Designing a minibinder against a putative pre-16S rRNA nuclease

The target is a bacterial putative pre-16S rRNA nuclease.

Target sequence: MQEELEPRVLGLDVGEKRIGVAISDPLGITAQPLGVIDAETGIEKLKELIPKHEIGLIVVGHPLTLKGERGERARSVEEFARNLKTATGVPFTLVDERLSTKAAERIMREMGRKPSREKGRVDELAAVIILQSYLDGKATFKPKDSDEDV

Starting binder sequence: SLKRLIRRIKKEIRKIAKSFKEALENLKKKGYLTEAEVLYYYRAYKKAFYETALKIIEKFLAQ

Structure prediction before any mutation:
Amino acid sequence: MQEELEPRVLGLDVGEKRIGVAISDPLGITAQPLGVIDAETGIEKLKELIPKHEIGLIVVGHPLTLKGERGERARSVEEFARNLKTATGVPFTLVDERLSTKAAERIMREMGRKPSREKGRVDELAAVIILQSYLDGKATFKPKDSDEDV
Amino acid sequence: SLKRLIRRIKKEIRKIAKSFKEALENLKKKGYLTEAEVLYYYRAYKKAFYETALKIIEKFLAQ
């Protein structure tokens, strides 16, 4: 069974202080929350999670500007993703995330929650949204979904 | 083969999930659903499909 399955996919919402984490199910149908980790120790924590869950691809939110340009935040996330690949050997792909954090905050407010008091839950939900979008759009994927396009 | 079955199940799931997501978004646009409800129902639906896919695979392997 397991040798017939594709490796699992990890979804990341990389922030300055926290990283929201989501994981695909073994069939790659659902994105599930996996938690929130400190950005400062993020690479060390991810080095533990990746082999534990047999992760073969990391999907990282790419905080482009509204014009699709790489601002300072986008470059910082790109550097994190490259460092993570160096530390783990697992490839990554960047996906547009500019709406995922705003969507997560809006959803939490609709649920009667205060995003400013639950920032970790916002980050985790954003990671789920990012990963689920990737999983849903996989069939329309274009070539070069690796970090070598960065 | 098992790999071919899994690929087929995922392809069919994606077609149905796309249509369902579009229906939920239309209901949201008409004011019947909030964005949180769209996400909640969509994720519940995807989870049900995952569980169904597991059962289909188990049936195939029991042959």

All structures and outcomes here are computed predictions, not experimental measurements.

1. Problem: Would changing the binder's L to Y at position 2 and R to V at position 14 help or hurt the interaction? Solution: The prediction is that it hurts badly. In the starting design, which remains the current lead, both residues sit in the first helix: L2 rests against target M1 and E4, while R14 only grazes target D136 and A139. The variant cannot be placed reliably on the target, and neither change can be blamed alone.

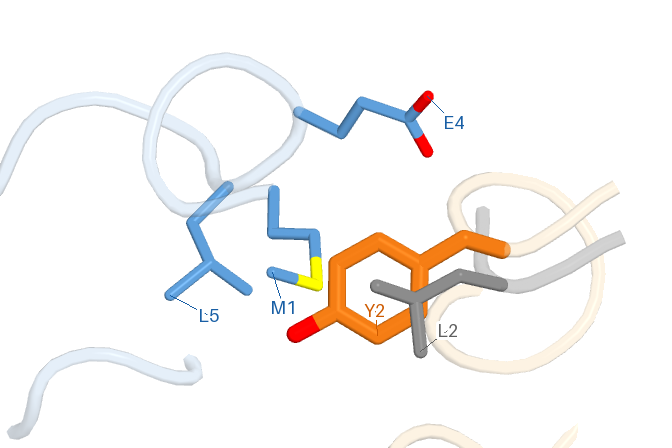
The change from L to Y at position 2, with the old side chain gray, the new one orange, and target M1, E4 and L5 blue. Each close-up shows one of several predicted models, with close polar atoms joined by dashes; a bond that most other predictions lack is treated as absent in the text.

2. Problem: Would R to H at position 14, Y to K at position 42, K to T at position 46 and A to F at position 53 leave the binder binding any differently? Solution: Yes, far more weakly, as modelled. On the current lead's second helix, Y42 hydrogen-bonds to target D136, K46 forms a salt bridge with that same aspartate, and A53 brushes target L27 and I29. Disturbing this cluster may explain the loss, though the variant's own contacts are uncertain.

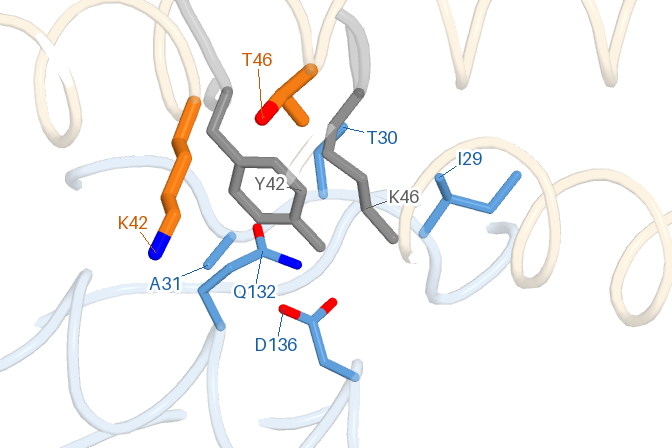
K to T at position 46 and Y to K at position 42, overlaid on the earlier pose near target I29, Q132 and D136.

3. Problem: Is R to Q at position 14, together with L to H at position 39, neutral for binding? Solution: No, it is predicted to be very detrimental. Binder L39, in the second helix, lies against target I107, and the variant finds no dependable binding position. A polar histidine plausibly suits that hydrophobic neighbor less well than leucine does, but its effect cannot be separated from that of the other change.

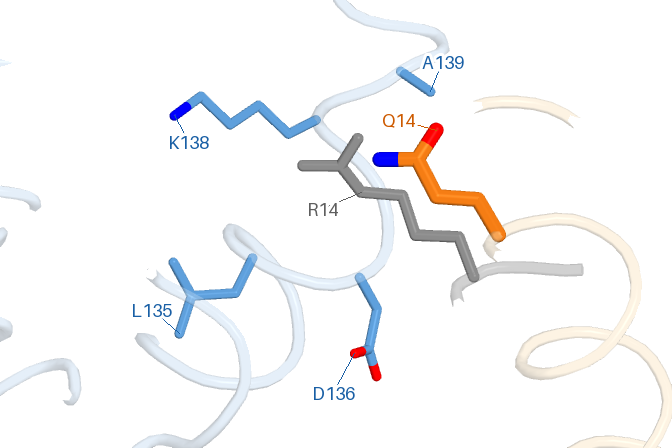
R to Q at position 14, overlaid on the earlier pose near target D136, K138 and A139.

4. Problem: Would a variant with R to Q at position 43 be preferred over the current lead? Solution: No, the current lead is expected to bind better. Its R43 reaches from the second helix to hydrogen-bond with the backbone of A31, in a target strand. The shorter glutamine may be unable to span that gap, and in this variant no clear alternative arrangement emerges.

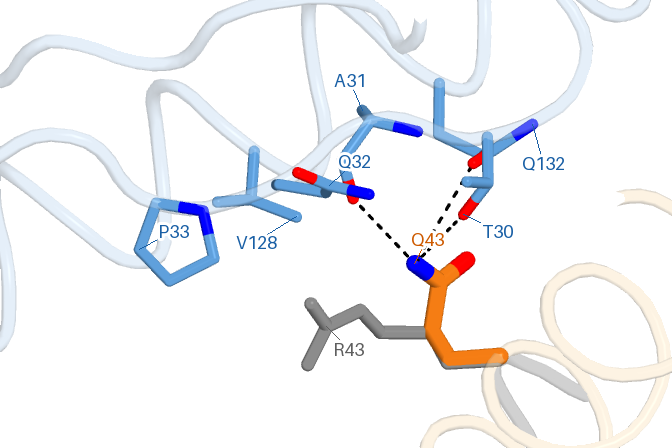
R to Q at position 43, beside target T30, A31 and Q32.

5. Problem: What does L to Y at position 61 do to the strength of the complex? Solution: It weakens it in the prediction. Binder L61, near the end of the second helix, leans on target M1, whereas Y61 keeps no consistent contact with the target. A compact aliphatic side chain seems to fit here better than a larger ring with a polar tip.

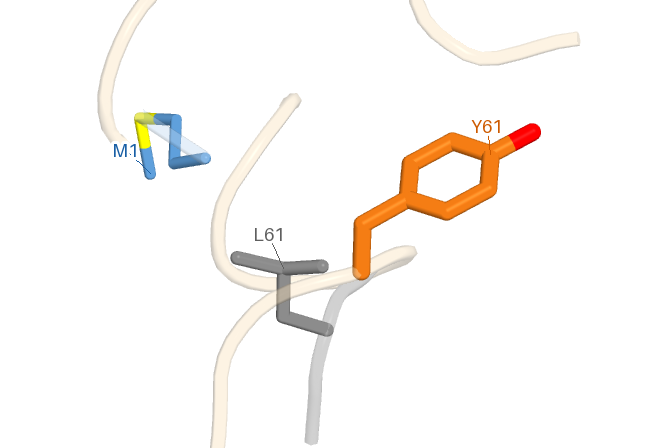
L to Y at position 61, next to target M1.

6. Problem: Do R to M at position 14 and Y to S at position 50 reduce binding? Solution: Yes, predicted binding falls sharply. Binder Y50 spreads its ring across a target loop, touching D25, P26, L27 and I29. Serine is much too small to cover that surface, which could be why the variant has no settled placement. The change at position 14 may also contribute.

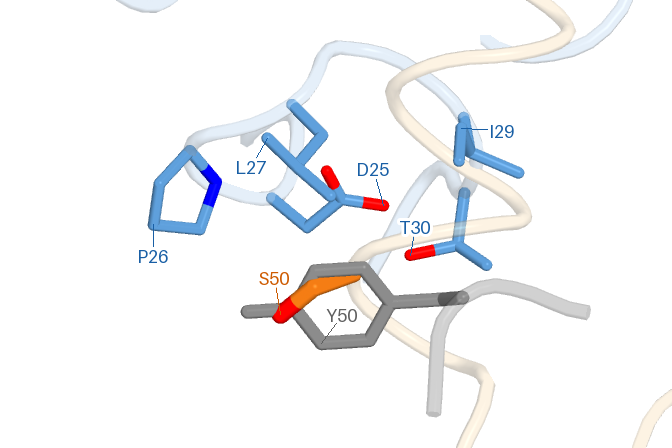
Y to S at position 50, superimposed on the earlier pose with target D25, P26, L27 and I29.

7. Problem: Would K to N at position 3 and K to W at position 46 help or hurt? Solution: They are computed to hurt greatly. Binder K3 hardly meets target E4, but binder K46 lies against target I29, hydrogen-bonds to its backbone and pairs with target D136. Tryptophan may be too bulky for that space, although a double change with no trustworthy model of the complex leaves this unproven.

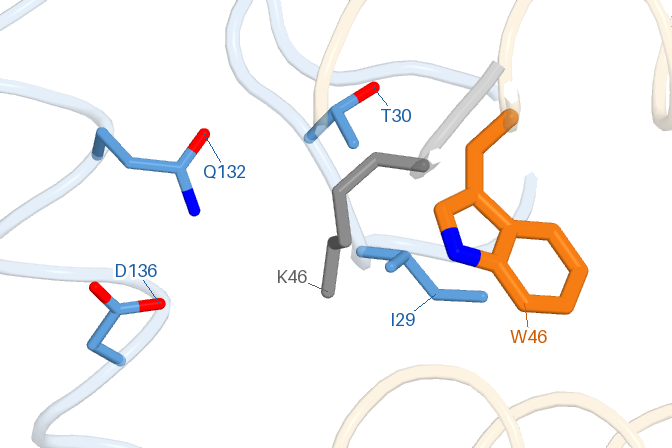
K to W at position 46, among target I29, T30, Q132 and D136.

8. Problem: Would L to M at position 2, I to M at position 6, A to R at position 53 and L to F at position 54 make binding any different? Solution: Yes, it is predicted to be much weaker. Binder L2 contacts target M1 and E4, while binder I6, L54 and, marginally, A53 gather around target L27. A long, charged arginine and a larger ring might crowd this hydrophobic cluster, but the variant's geometry is too uncertain to tell.

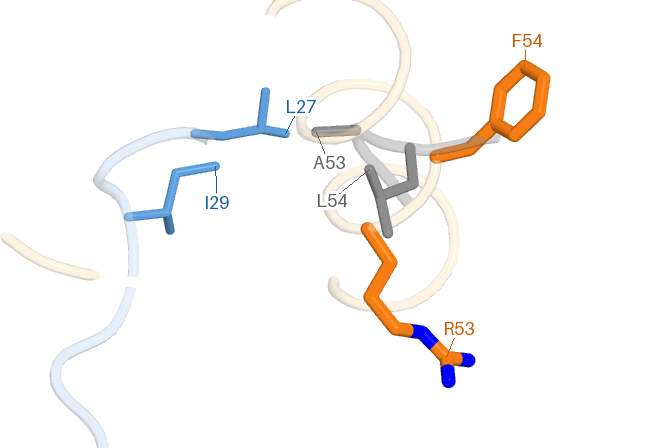
A to R at position 53 and L to F at position 54, overlaid on the earlier pose by target L27 and I29.

9. Problem: Is the combination of I to L at position 6 and E to P at position 35 neutral? Solution: No, it is strongly detrimental to modelled binding, and the docking becomes unclear. Binder I6 touches target L27. Binder E35, at the start of the second helix, forms a salt bridge with target R106 and a backbone hydrogen bond to target E110. Proline has neither the charge nor a backbone NH, a possible reason that this pairing does not isolate.

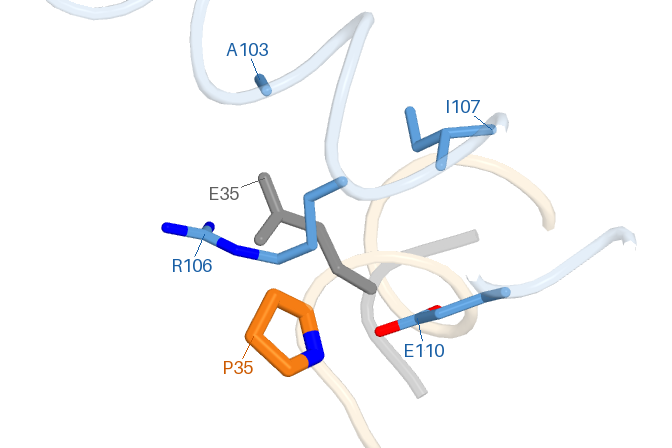
E to P at position 35, facing target A103, R106, I107 and E110.

10. Problem: Would a variant with K to L at position 46 be preferred for engaging the target? Solution: Yes, it is predicted to bind better, and it becomes the current lead. The binder gives up its salt bridge to target D136 and its hydrogen bond to the backbone of target I29, and L46 instead nestles against target I29 and Q132. Burying a charge costs favorable interactions with water, so a medium-sized hydrophobic residue may be the better bargain here.

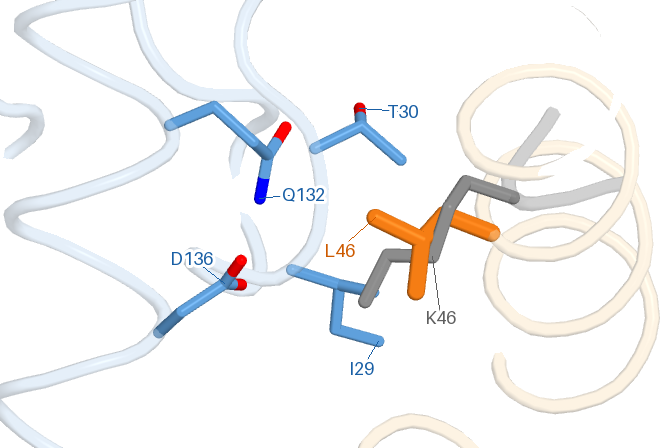
K to L at position 46, among target I29, T30, Q132 and D136.

11. Problem: What does E to K at position 35 do to the strength of the complex? Solution: It weakens the modelled complex. Binder K35 keeps the contacts with target A103 and I107 and the backbone hydrogen bond to target E110, but the salt bridge with target R106 disappears. Reversing the charge removes a like-charge pairing with target E110, yet that apparently does not repay the lost attraction.

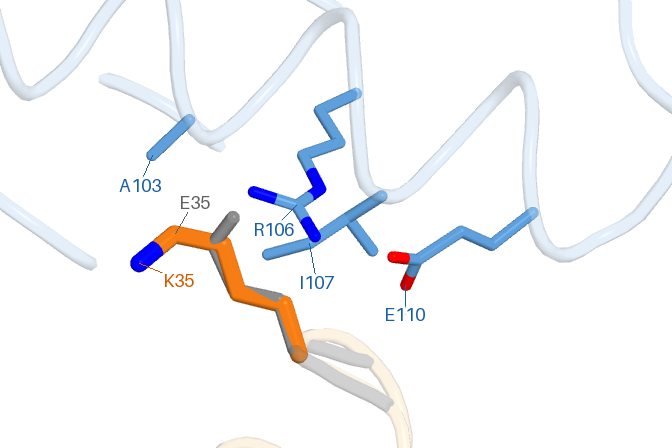
E to K at position 35, facing target A103, R106, I107 and E110.

12. Problem: Do E to Q at position 35, L to F at position 39, Y to F at position 45 and I to E at position 56 reduce binding? Solution: No, they increase predicted binding, and all four pass into the current lead. Binder F39 extends beyond target I107 to L125, V128 and I129. Neutral binder Q35 loses the salt bridge but still touches target R106, and puts no negative charge beside target E110. Binder T34 and Y40 gain contacts with target E110 and M111, respectively, while positions 45 and 56 stay out of regular contact. Fuller hydrophobic coverage and less repulsion are likely explanations, though no single change can claim the gain.

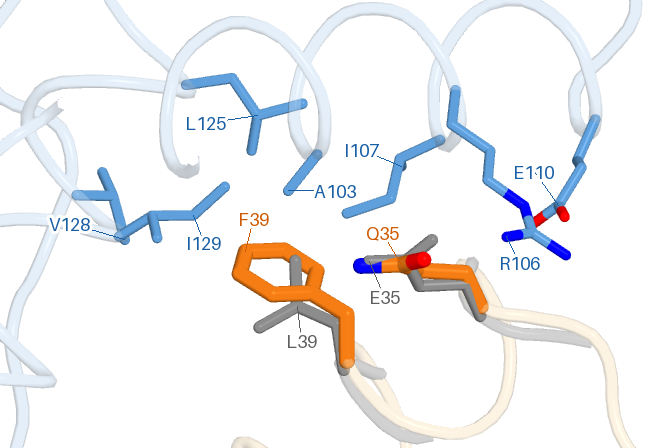
E to Q at position 35 and L to F at position 39, with target R106, I107, E110, L125, V128 and I129.

13. Problem: Would L to Y at position 61 help or hurt in the current lead? Solution: It hurts, according to the prediction. This time binder Y61 reaches both target M1 and E4, and binder E58 also meets M1, but binder L2 loses its hold on that methionine. The ring may be rearranging this end of the interface without improving the fit. Leucine is favored in both backgrounds.

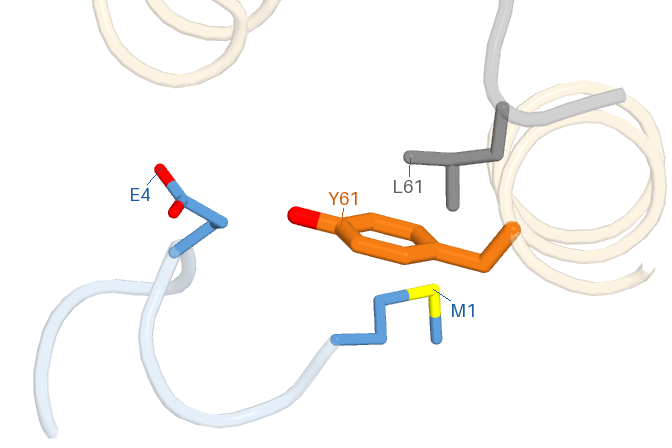
L to Y at position 61, next to target M1 and E4.

14. Problem: Would L to I at position 54 leave the binder binding any differently? Solution: No, predicted binding is essentially the same, and the current lead keeps L54. Either side chain sits against target L27, suggesting that this spot tolerates different branching at the same size and hydrophobicity. A salt bridge appears between binder R14 and target D136 without a noticeable overall benefit.

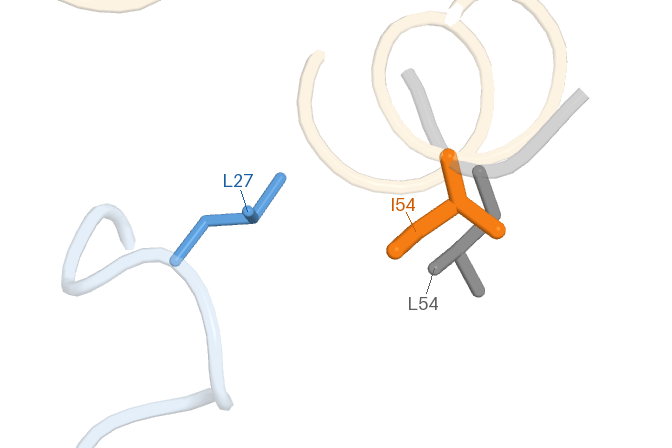
L to I at position 54, beside target L27.

15. Problem: Is A to V at position 36 a neutral change? Solution: No, it is computed to be detrimental. Binder V36 keeps alanine's contacts with target I107 and E110, including the backbone hydrogen bond, and adds target M111. However, binder T34 parts from target E110, and binder Y40 from target M111. The branched side chain may prop the surfaces apart where alanine lets them close.

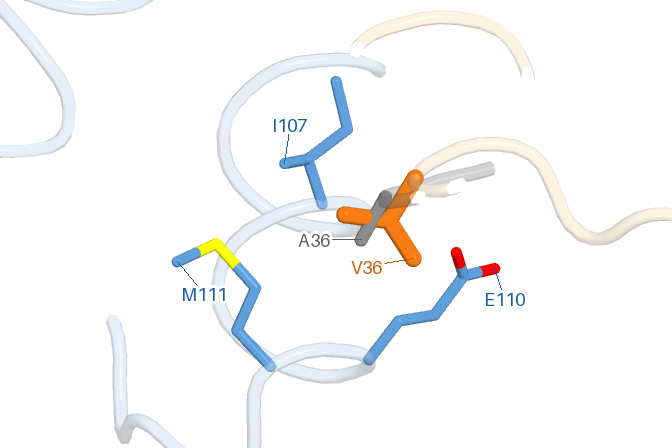
A to V at position 36, with target I107, E110 and M111.

16. Problem: Would a variant with Y to F at position 42 and R to K at position 43 be preferred? Solution: No, the current lead is expected to bind far better. Phenylalanine lacks the hydroxyl with which binder Y42 can bond to target D136, and lysine may not reproduce the bond from binder R43 to the backbone of target A31. Either loss could matter, since the variant yields no convincing arrangement to inspect.

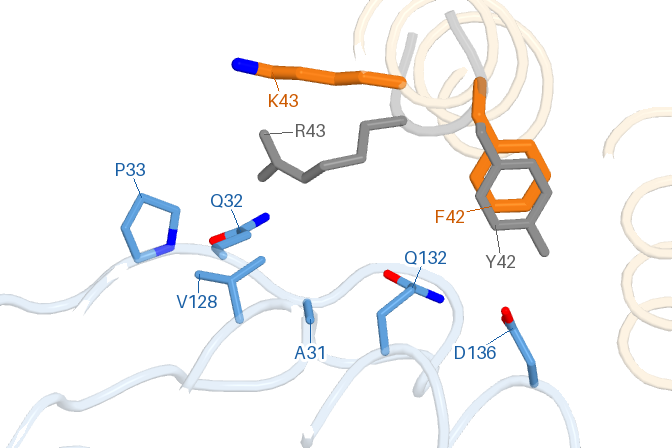
R to K at position 43 and Y to F at position 42, superimposed on the earlier pose near target A31, Q132 and D136.

17. Problem: What do K to I at position 10, K to D at position 18, Q to E at position 35 and F to L at position 39 do to the complex? Solution: They greatly weaken it in the prediction, leaving its geometry unresolved. Binder K10 forms a salt bridge with target E6 and a hydrogen bond to the backbone of target L27, neither of which an isoleucine side chain can supply. Binder K18 has no lasting contact. The other changes undo part of variant 12, so several losses may be adding up.

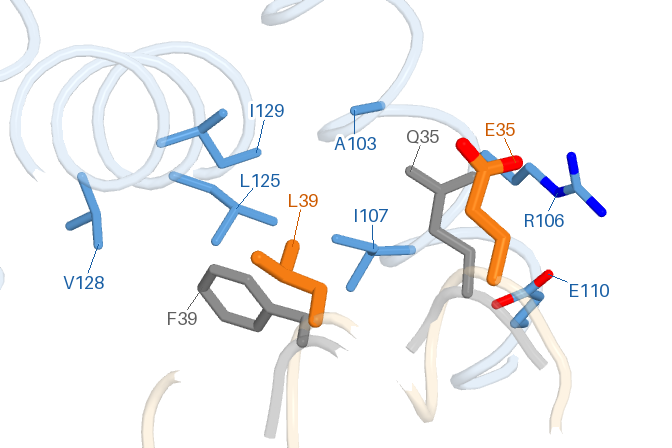
Q to E at position 35 and F to L at position 39, overlaid on the earlier pose with target R106, I107, E110 and V128.

18. Problem: Do L to A at position 2, A to G at position 36, Y to L at position 40 and R to Y at position 43 reduce binding? Solution: Yes, computed binding drops steeply. The first three shrink binder side chains that touch target M1, I107 and M111, respectively, and the last removes the arginine bonded to target A31. Glycine may also loosen the helix. With no reliable placement, the causes cannot be untangled.

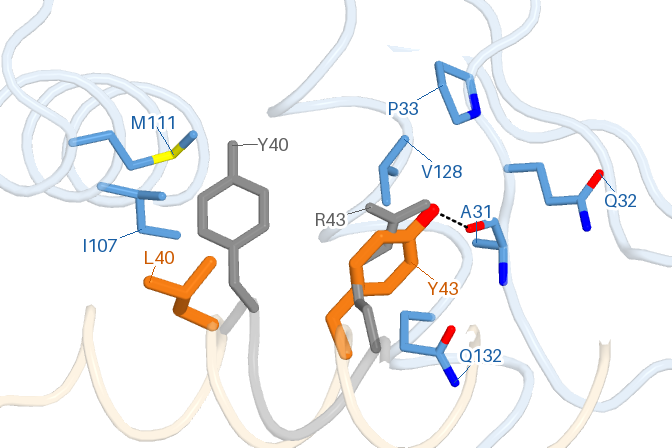
R to Y at position 43 and Y to L at position 40, near target A31, I107, M111 and V128.

19. Problem: Would R to Q at position 43 and T to I at position 52 help or hurt? Solution: They are predicted to help, and both enter the current lead. Binder Q43 hydrogen-bonds to target T30 in place of arginine's bond to target A31, while binder R14 loses a bond to the backbone of target G28. Position 52 makes no regular target contact before or after. Because glutamine alone is unfavorable in variant 4, the gain may depend on the intervening changes, on an indirect effect of binder I52, or on both.

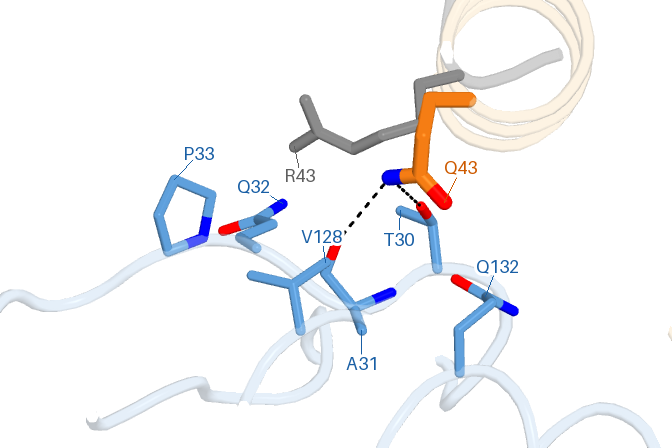
R to Q at position 43, beside target T30, A31 and Q32.

Variant 19 is the best design overall, with a confidently modelled interface and far better predicted binding than the start. It carries the new residues Q35, F39, Q43, F45, L46, I52 and E56.

Final binder sequence: SLKRLIRRIKKEIRKIAKSFKEALENLKKKGYLTQAEVFYYYQAFLKAFYEIALKEIEKFLAQ

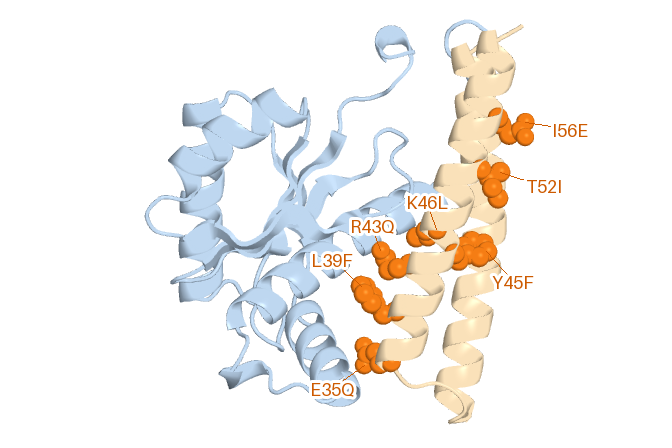
The whole final complex, with the target pale blue, the binder pale orange and side chains that differ from the start as orange spheres.

Against this target, the predictions favor a binder whose second helix covers two largely hydrophobic areas. At the target loop around L27 and I29, they favor leucine over lysine at binder position 46, the only gain traced to a single change. Beside it, the binder keeps a broad ring at 50, accepts leucine or isoleucine at 54, and presents aliphatic residues at 2, 57 and 61 to target M1. At the target helices bearing I107 and V128, the favored binder combines neutral Q35, small A36 and aromatic F39 and Y40. Hydrogen bonds from binder K10, Y42 and Q43 to target L27, D136 and T30, respectively, complete the interface, though glutamine at 43 is favored only in its final context.

The predictions argue against lysine at binder position 35, valine at 36 and tyrosine at 61. Less certainly, because these come only in combinations, they also discourage proline at 35, histidine at 39, tryptophan at 46, serine at 50, bulky residues at 53, and removing the hydrogen-bonding groups at 10 and 42.